# Mutational analysis of a minibinder designed against BolA

The target is the cell division protein BolA from Gammaproteobacteria.

Target sequence: MESTQIAALLESAFPDCRISVEGGDGKFMVTAVGDAFDGLNAVKRQQAVYRVLNGHISSGAIHAVTMRLSTPAEQASSSS

Starting binder sequence: SNGFDADDYPPDVVEFAAILLPAAMAGESDSEVRRLAREAARKLSKRKMRRLVELLSPVLREFPNPHFRRLLRIAREVDEAQ

A model of the two together, with the target as the first chain:
């Protein structure tokens, strides 16, 4: 499975998020920035992403996923 | 069953869950996942370690895959060994 295919799945599920997926060979890093994560703790944010990717994880098409999930406000405040 | 909300859990329990779930998804060995679960057990109170296992159960229920089944099994074993 290619990183661009994962990005397309996530963009479809999170149309208001900025999605970037890097990696290959079944190991991927997902970066997602969007207001969809507002009010969600780290586990809830991860659940939202797993909900999209779980079928591919179960099949073995995705072996490893790391995630950086934030709101635009969190990104902005980290620069201060 | 249907009242699960991670917001009802202490921040440190949530933080360890947020470490364990991706480690399992990475396909890390049973010994590595157990090491992380034991680290959580050392840093959390016995009560909070129980809460961590409780948090993981509904996540597995929603995402039934071998990685999460393995994680829940290991976390329960670590909790019970205390």
């Amino acid at each position: 499975m290619e990183s661009t295919q994962i990005a397309a799945l996530l963009e479809s599920a999170f149309p208001d998020c900025r999605i970037s997926v890097e990696g290959g060979d079944g190991k991927f890093m997902v970066t997602a920035v969007g207001d969809a994560f507002d009010g969600l703790n780290a586990v809830k944010r991860q659940q939202a992403v797993y909900r999209v990717l779980n079928g591919h994880i179960s099949s073995g098409a995705i072996h490893a996923v790391t995630m950086r999930l934030s709101t635009p406000a969190e990104q902005a405040s980290s620069s201060s | 069953s249907n009242g699960f909300d991670a917001d009802d859990y202490p921040p440190d329990v949530v933080e360890f869950a947020a470490i364990l779930l991706p480690a399992a998804m990475a396909g890390e060995s049973d010994s590595e996942v157990r090491r992380l679960a034991r680290e959580a057990a050392r840093k959390l109170s016995k009560r909070k370690m129980r809460r961590l296992v409780e948090l993981l159960s509904p996540v597995l229920r929603e995402f039934p895959n071998p990685h999460f089944r393995r994680l829940l099994r290991i976390a329960r074993e670590v909790d019970e060994a205390q």

All structures and outcomes described here come from computational predictions, not from measurements.

## 1. Ala18 to Leu and Glu62 to Asp

Mutating binder Ala18 to Leu and Glu62 to Asp is expected to give a much weaker binder than the starting design, which is the initial template. In the template, Ala18 in helix 1 hydrogen-bonds through its backbone to target Gln46, and Glu62 in helix 3 forms a salt bridge with target Arg51. The variant cannot be placed reliably, and neither mutation can be blamed individually.

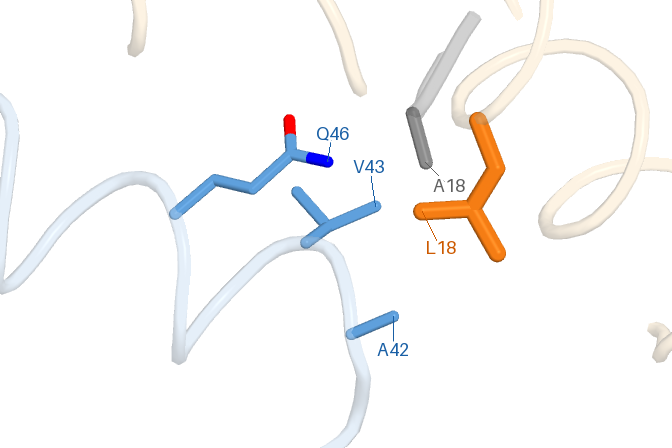
Binder Ala18 to Leu, with the old side chain in gray, the new in orange, and target Ala42, Val43 and Gln46 in blue. Throughout, dashed lines are the polar contacts of just the one model drawn; the description keeps to bonds found in a majority of the models.

## 2. Pro66 to Arg

With Pro66 to Arg, predicted binding is essentially unchanged, and the template is kept. The proline, in binder helix 4, has no consistent partner, and arginine only grazes target His63. Binder Ala6 loses its backbone hydrogen bond to target Asn41, and binder Leu55 its packing against target Val43, without evident net cost.

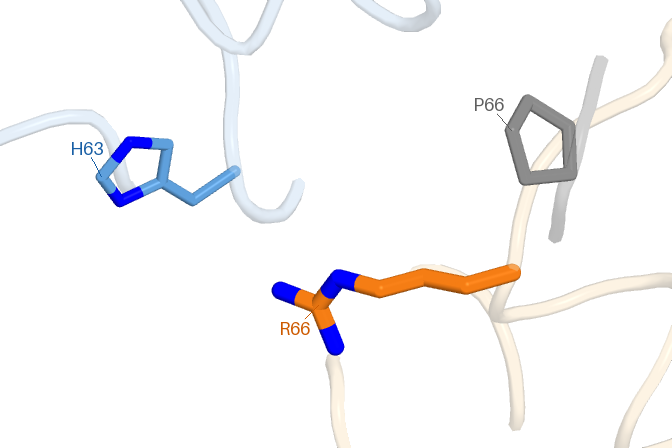
Binder Pro66 to Arg beside target His63.

## 3. Ala18 to Glu

The Ala18 to Glu variant is expected to be a weaker binder. The backbone hydrogen bond to target Gln46 gives way to a bond with the backbone of target Ala42 and packing against Ala42 and Val43. These contacts may not repay the cost of accommodating a longer, charged side chain.

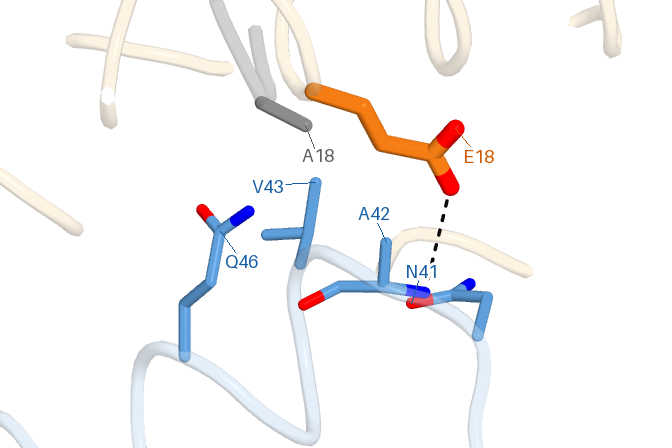
Binder Ala18 to Glu with target Asn41, Ala42, Val43 and Gln46.

## 4. Ala18 to Trp and Pro64 to Thr

A much weaker binder is expected when Ala18 to Trp accompanies Pro64 to Thr. In the template, loop residue Pro64 only brushes target Asn54 and Ser58. No dependable complex emerges for the variant; crowding by the large indole near target Gln46 is plausible, although losing the rigid proline could also matter.

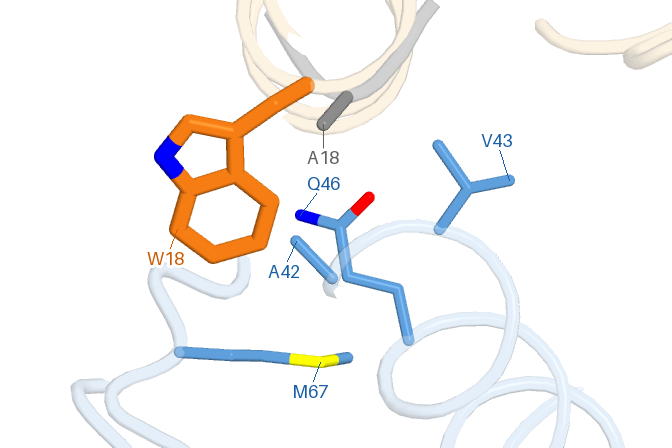
Binder Ala18 to Trp with target Ala42, Val43, Gln46 and Met67.

## 5. Ala18 to Met and Phe63 to Gly

Together, Ala18 to Met and Phe63 to Gly are expected to make a much weaker binder. The template's Phe63, in a loop, rests against target Gln47, Tyr50, Arg51 and Asn54. Glycine removes that aromatic surface while methionine enlarges position 18, and either could explain why the variant has no well-defined binding mode.

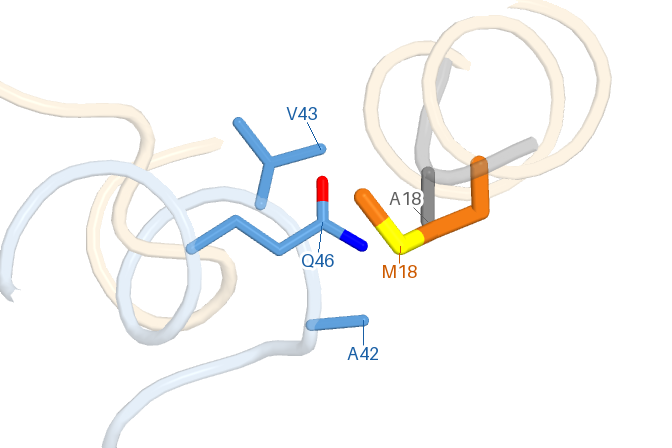
Binder Ala18 to Met, superimposed on the template's pose, with target Ala42, Val43 and Gln46.

## 6. Ala18 to Tyr

Ala18 to Tyr alone is expected to yield a much weaker binder. Whereas the alanine backbone bonds to target Gln46, the tyrosine variant has no trustworthy placement. This single mutation supports the inference that position 18 lies too close to the target for a bulky side chain.

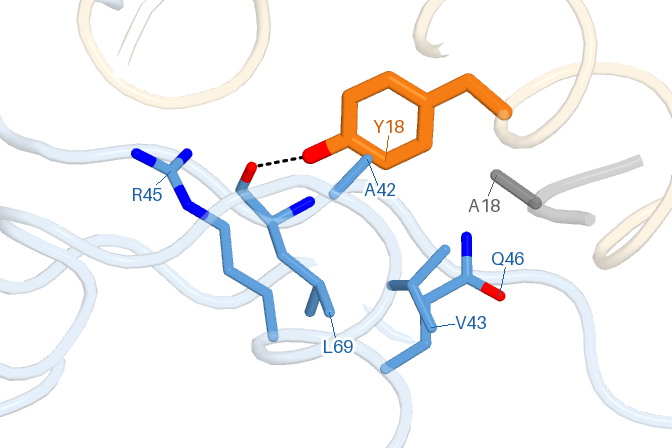
Binder Ala18 to Tyr with target Ala42, Val43, Arg45, Gln46 and Leu69.

## 7. Glu62 to Trp

After mutation of Glu62 to Trp, the design is expected to be a far weaker binder. A neutral indole cannot reproduce the salt bridge to target Arg51, and the modelled complex becomes uncertain. Lost charge, added bulk or both may be responsible.

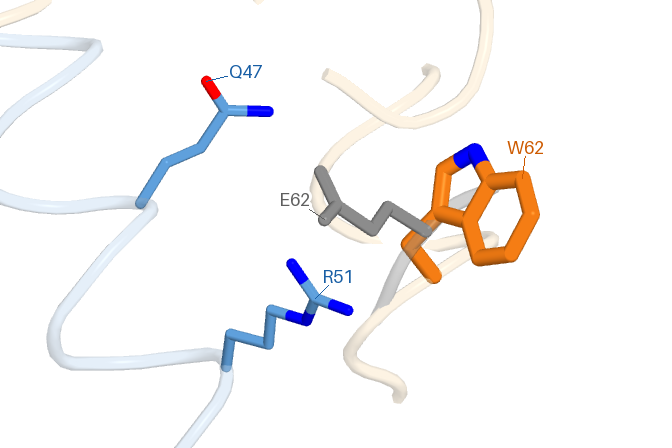
Binder Glu62 to Trp beside target Gln47 and Arg51.

## 8. Asp5 to Phe and Phe68 to Tyr

Combining Asp5 to Phe with Phe68 to Tyr is expected to produce a much weaker binder. In the template, loop residue Asp5 forms a salt bridge with target Lys44, and Phe68 in helix 4 lies against target Tyr50. The mutations remove a charge and add a hydroxyl, but their effects cannot be separated, and no reliable structure results.

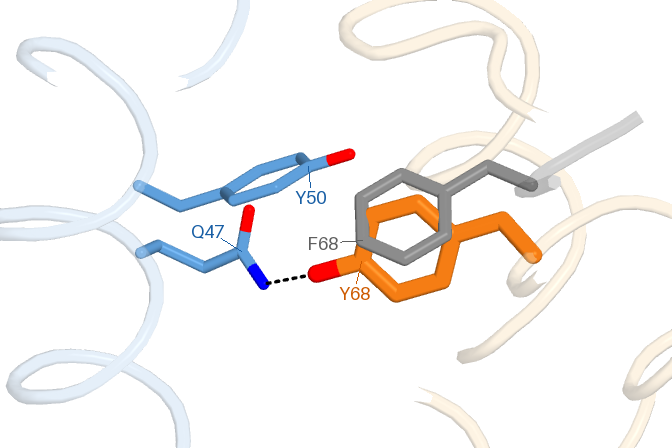
Binder Phe68 to Tyr beside target Gln47 and Tyr50.

## 9. Val59 to Ile

The Val59 to Ile variant is expected to be a much stronger binder and becomes the template. Valine, in binder helix 3, packs against target Gln47, whereas the slightly larger isoleucine only skims target Val43 and Gln47. Binder Pro64 gains a backbone hydrogen bond to target Ser58, but this also appears with Ala18 to Glu, so the contacts do not readily explain the gain.

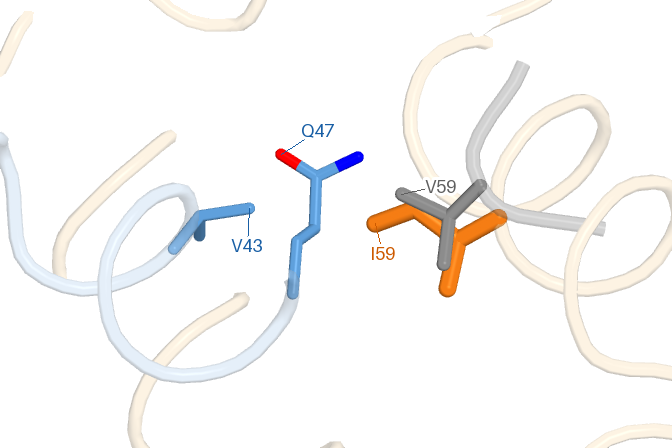
Binder Val59 to Ile beside target Val43 and Gln47.

## 10. Phe63 to Tyr

Relative to the new template, Phe63 to Tyr is expected to give a much weaker binder. The ring keeps its packing partners and adds a hydrogen bond to target Arg51, but binder Glu62 loses its salt bridge to that arginine. The hydroxyl may compete with a more valuable charged interaction.

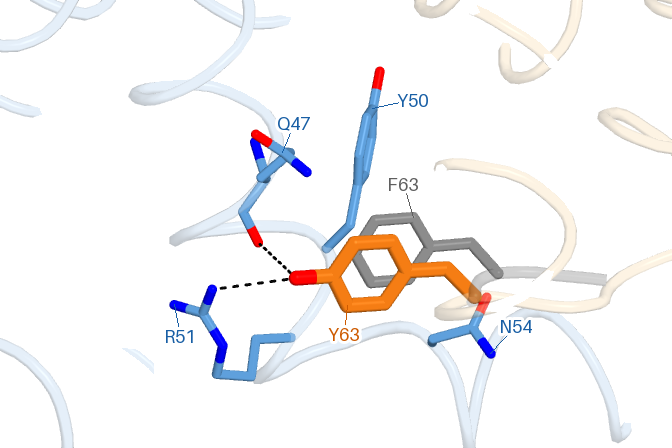
Binder Phe63 to Tyr with target Gln47, Tyr50, Arg51 and Asn54.

## 11. Gly27 to Asn and Leu55 to Ile

The variant carrying Gly27 to Asn and Leu55 to Ile is expected to be a far weaker binder. Binder loop position 27 shifts its glancing contact from target Ala64 to His63, while position 55 in helix 3 stays marginally against target Val43. Binder Pro64 loses its bond to target Ser58 as binder Glu62 gains one to target Gln47. These modest changes leave the large decline unexplained.

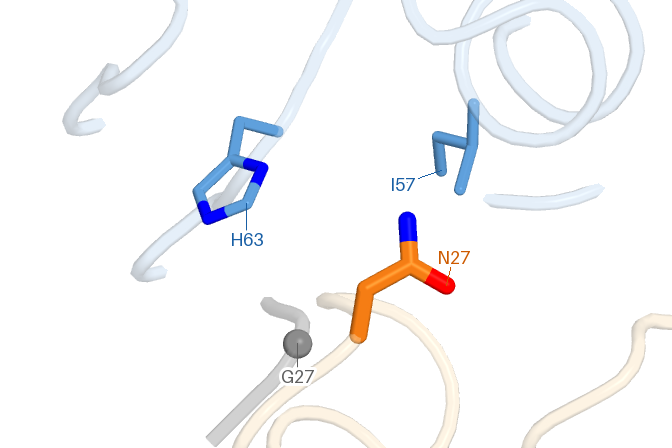
Binder Gly27 to Asn near target Ile57 and His63, with the template superimposed on the variant's pose.

## 12. Ala6 to His

Mutating Ala6 to His is expected to leave a much weaker binder. This binder loop residue moves its packing from target Val43 to Lys44, which loses its salt bridge with binder Asp5 and its packing with binder Asp7. The imidazole seems to displace its acidic neighbours.

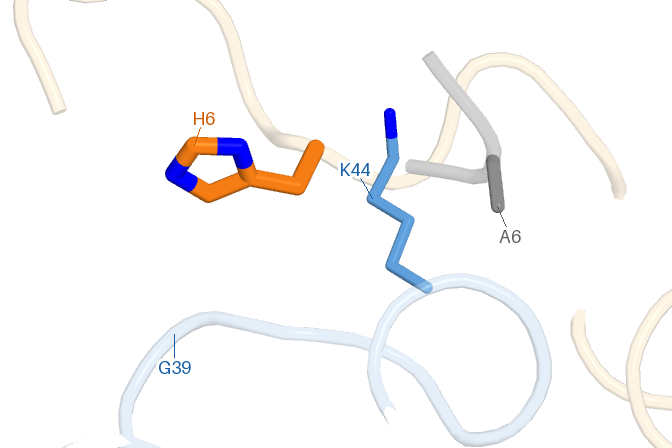
Binder Ala6 to His near target Gly39 and Lys44, with the template superimposed on the variant's pose.

## 13. Ser1 to Tyr and Val14 to Tyr

With Ser1 to Tyr and Val14 to Tyr, a much weaker binder is expected. Binder position 1 has no persistent contact before or after, and position 14 in helix 1 still meets target Asn41 and Val43. However, binder Ala6 loses its packing against Val43, and binder Asp7 loses its hydrogen bond to Asn41 and packing against target Lys44. Tyr14 may push this loop aside, though it is not tested alone.

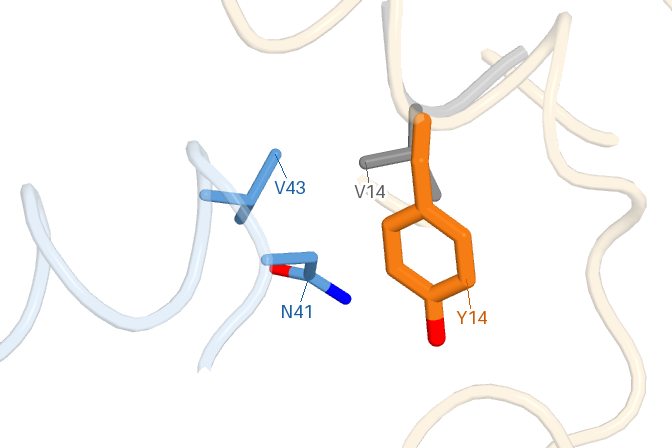
Binder Val14 to Tyr beside target Asn41 and Val43.

## 14. Asp5 to Asn and Ala17 to Ser

Together, Asp5 to Asn and Ala17 to Ser are expected to make a stronger binder, and both enter the template. Binder Asn5 replaces the salt bridge to target Lys44 with a hydrogen bond. In helix 1, Ser17 keeps alanine's light contact with target Val43 but not with Gln46. Binder Ile59 now packs against target Gln47, while binder Glu62 bonds to Gln47 and packs against target Arg51. Closer seating of helix 3 may explain the gain, which cannot be assigned to either mutation.

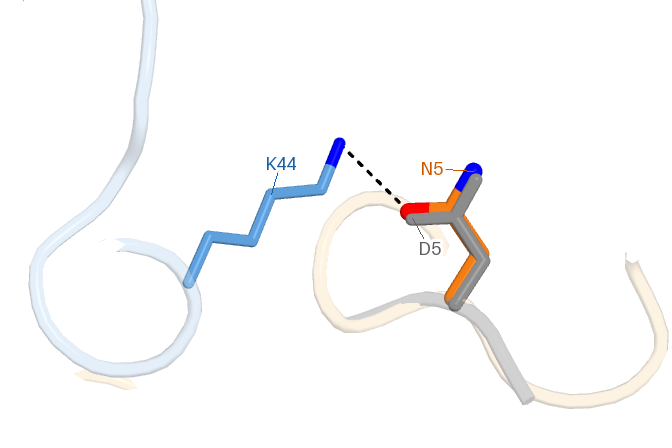
Binder Asp5 to Asn beside target Lys44.

## 15. Leu21 to Tyr

Leu21 to Tyr is expected to yield a much weaker binder. Leucine, in binder helix 1, lightly touches target Gln46 and Tyr50, whereas tyrosine packs against both and against Val43. Meanwhile, binder Glu62 loses its newly gained contacts. The larger ring may shift the interface, but the contacts give no firm explanation.

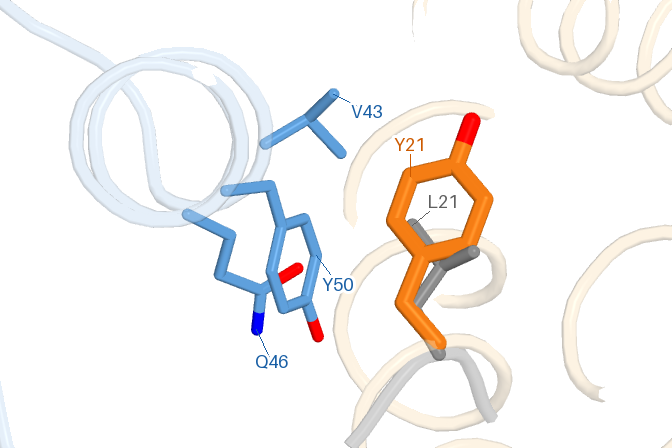
Binder Leu21 to Tyr with target Val43, Gln46 and Tyr50.

## 16. Pro22 to Asp

The Pro22 to Asp variant is expected to be a stronger binder and becomes the template. Packing against target Gln46 turns into a hydrogen bond, which suits the glutamine amide. Binder Leu21 now packs against target Val43 and Gln46, and the backbones of binder Ala26 and target Val65 hydrogen-bond. Removing proline may let helix 1 settle closer, outweighing the loss of the same Glu62 contacts as in variant 15.

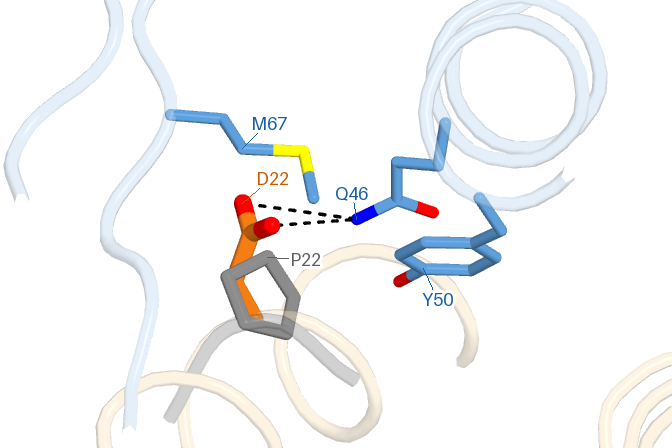
Binder Pro22 to Asp with target Gln46, Tyr50 and Met67.

## The resulting design and the preferences of BolA

The best design is variant 16, which carries Asp5 to Asn, Ala17 to Ser, Pro22 to Asp and Val59 to Ile. Its interface is confidently modelled, and it is expected to be a much stronger binder than the starting design.

Final binder sequence: SNGFNADDYPPDVVEFSAILLDAAMAGESDSEVRRLAREAARKLSKRKMRRLVELLSPILREFPNPHFRRLLRIAREVDEAQ

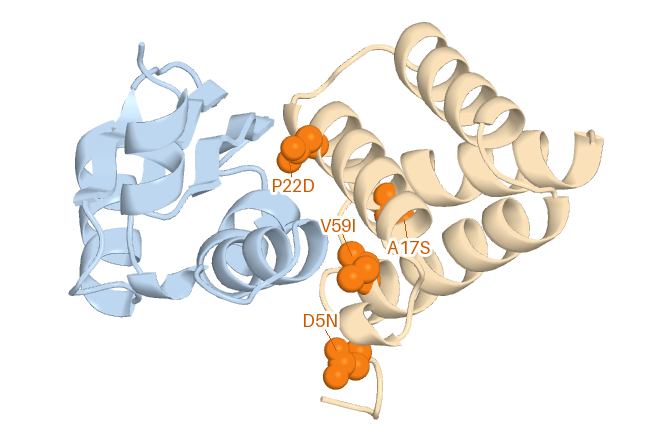
The final complex, with the target in pale blue, the binder in pale orange and the mutated side chains as orange spheres.

The predictions favor a binder that covers the target from Asn41 to Ser58 with closely fitted nonpolar side chains. Binder Ala6, Val14, Leu21 and Leu55 surround target Val43, binder Ile59 meets target Gln47, and binder Met25, Phe63 and Phe68 gather at target Tyr50. Acidic residues complete the fit, with binder Asp7, Asp22 and Glu62 facing target Lys44, Gln46 and Arg51, respectively. The backbone of binder Met25 and Ala26 also bonds to that of target Val65.

The favored choices are a small residue at binder position 18, aspartate over proline at 22, isoleucine over valine at 59, glutamate at 62 and phenylalanine over tyrosine at 63. The predictions argue against bulky rings at positions 6, 18, 21 and 62, and possibly 14. Extra contacts at a mutated residue do not ensure stronger predicted binding, particularly when neighbouring interactions are displaced.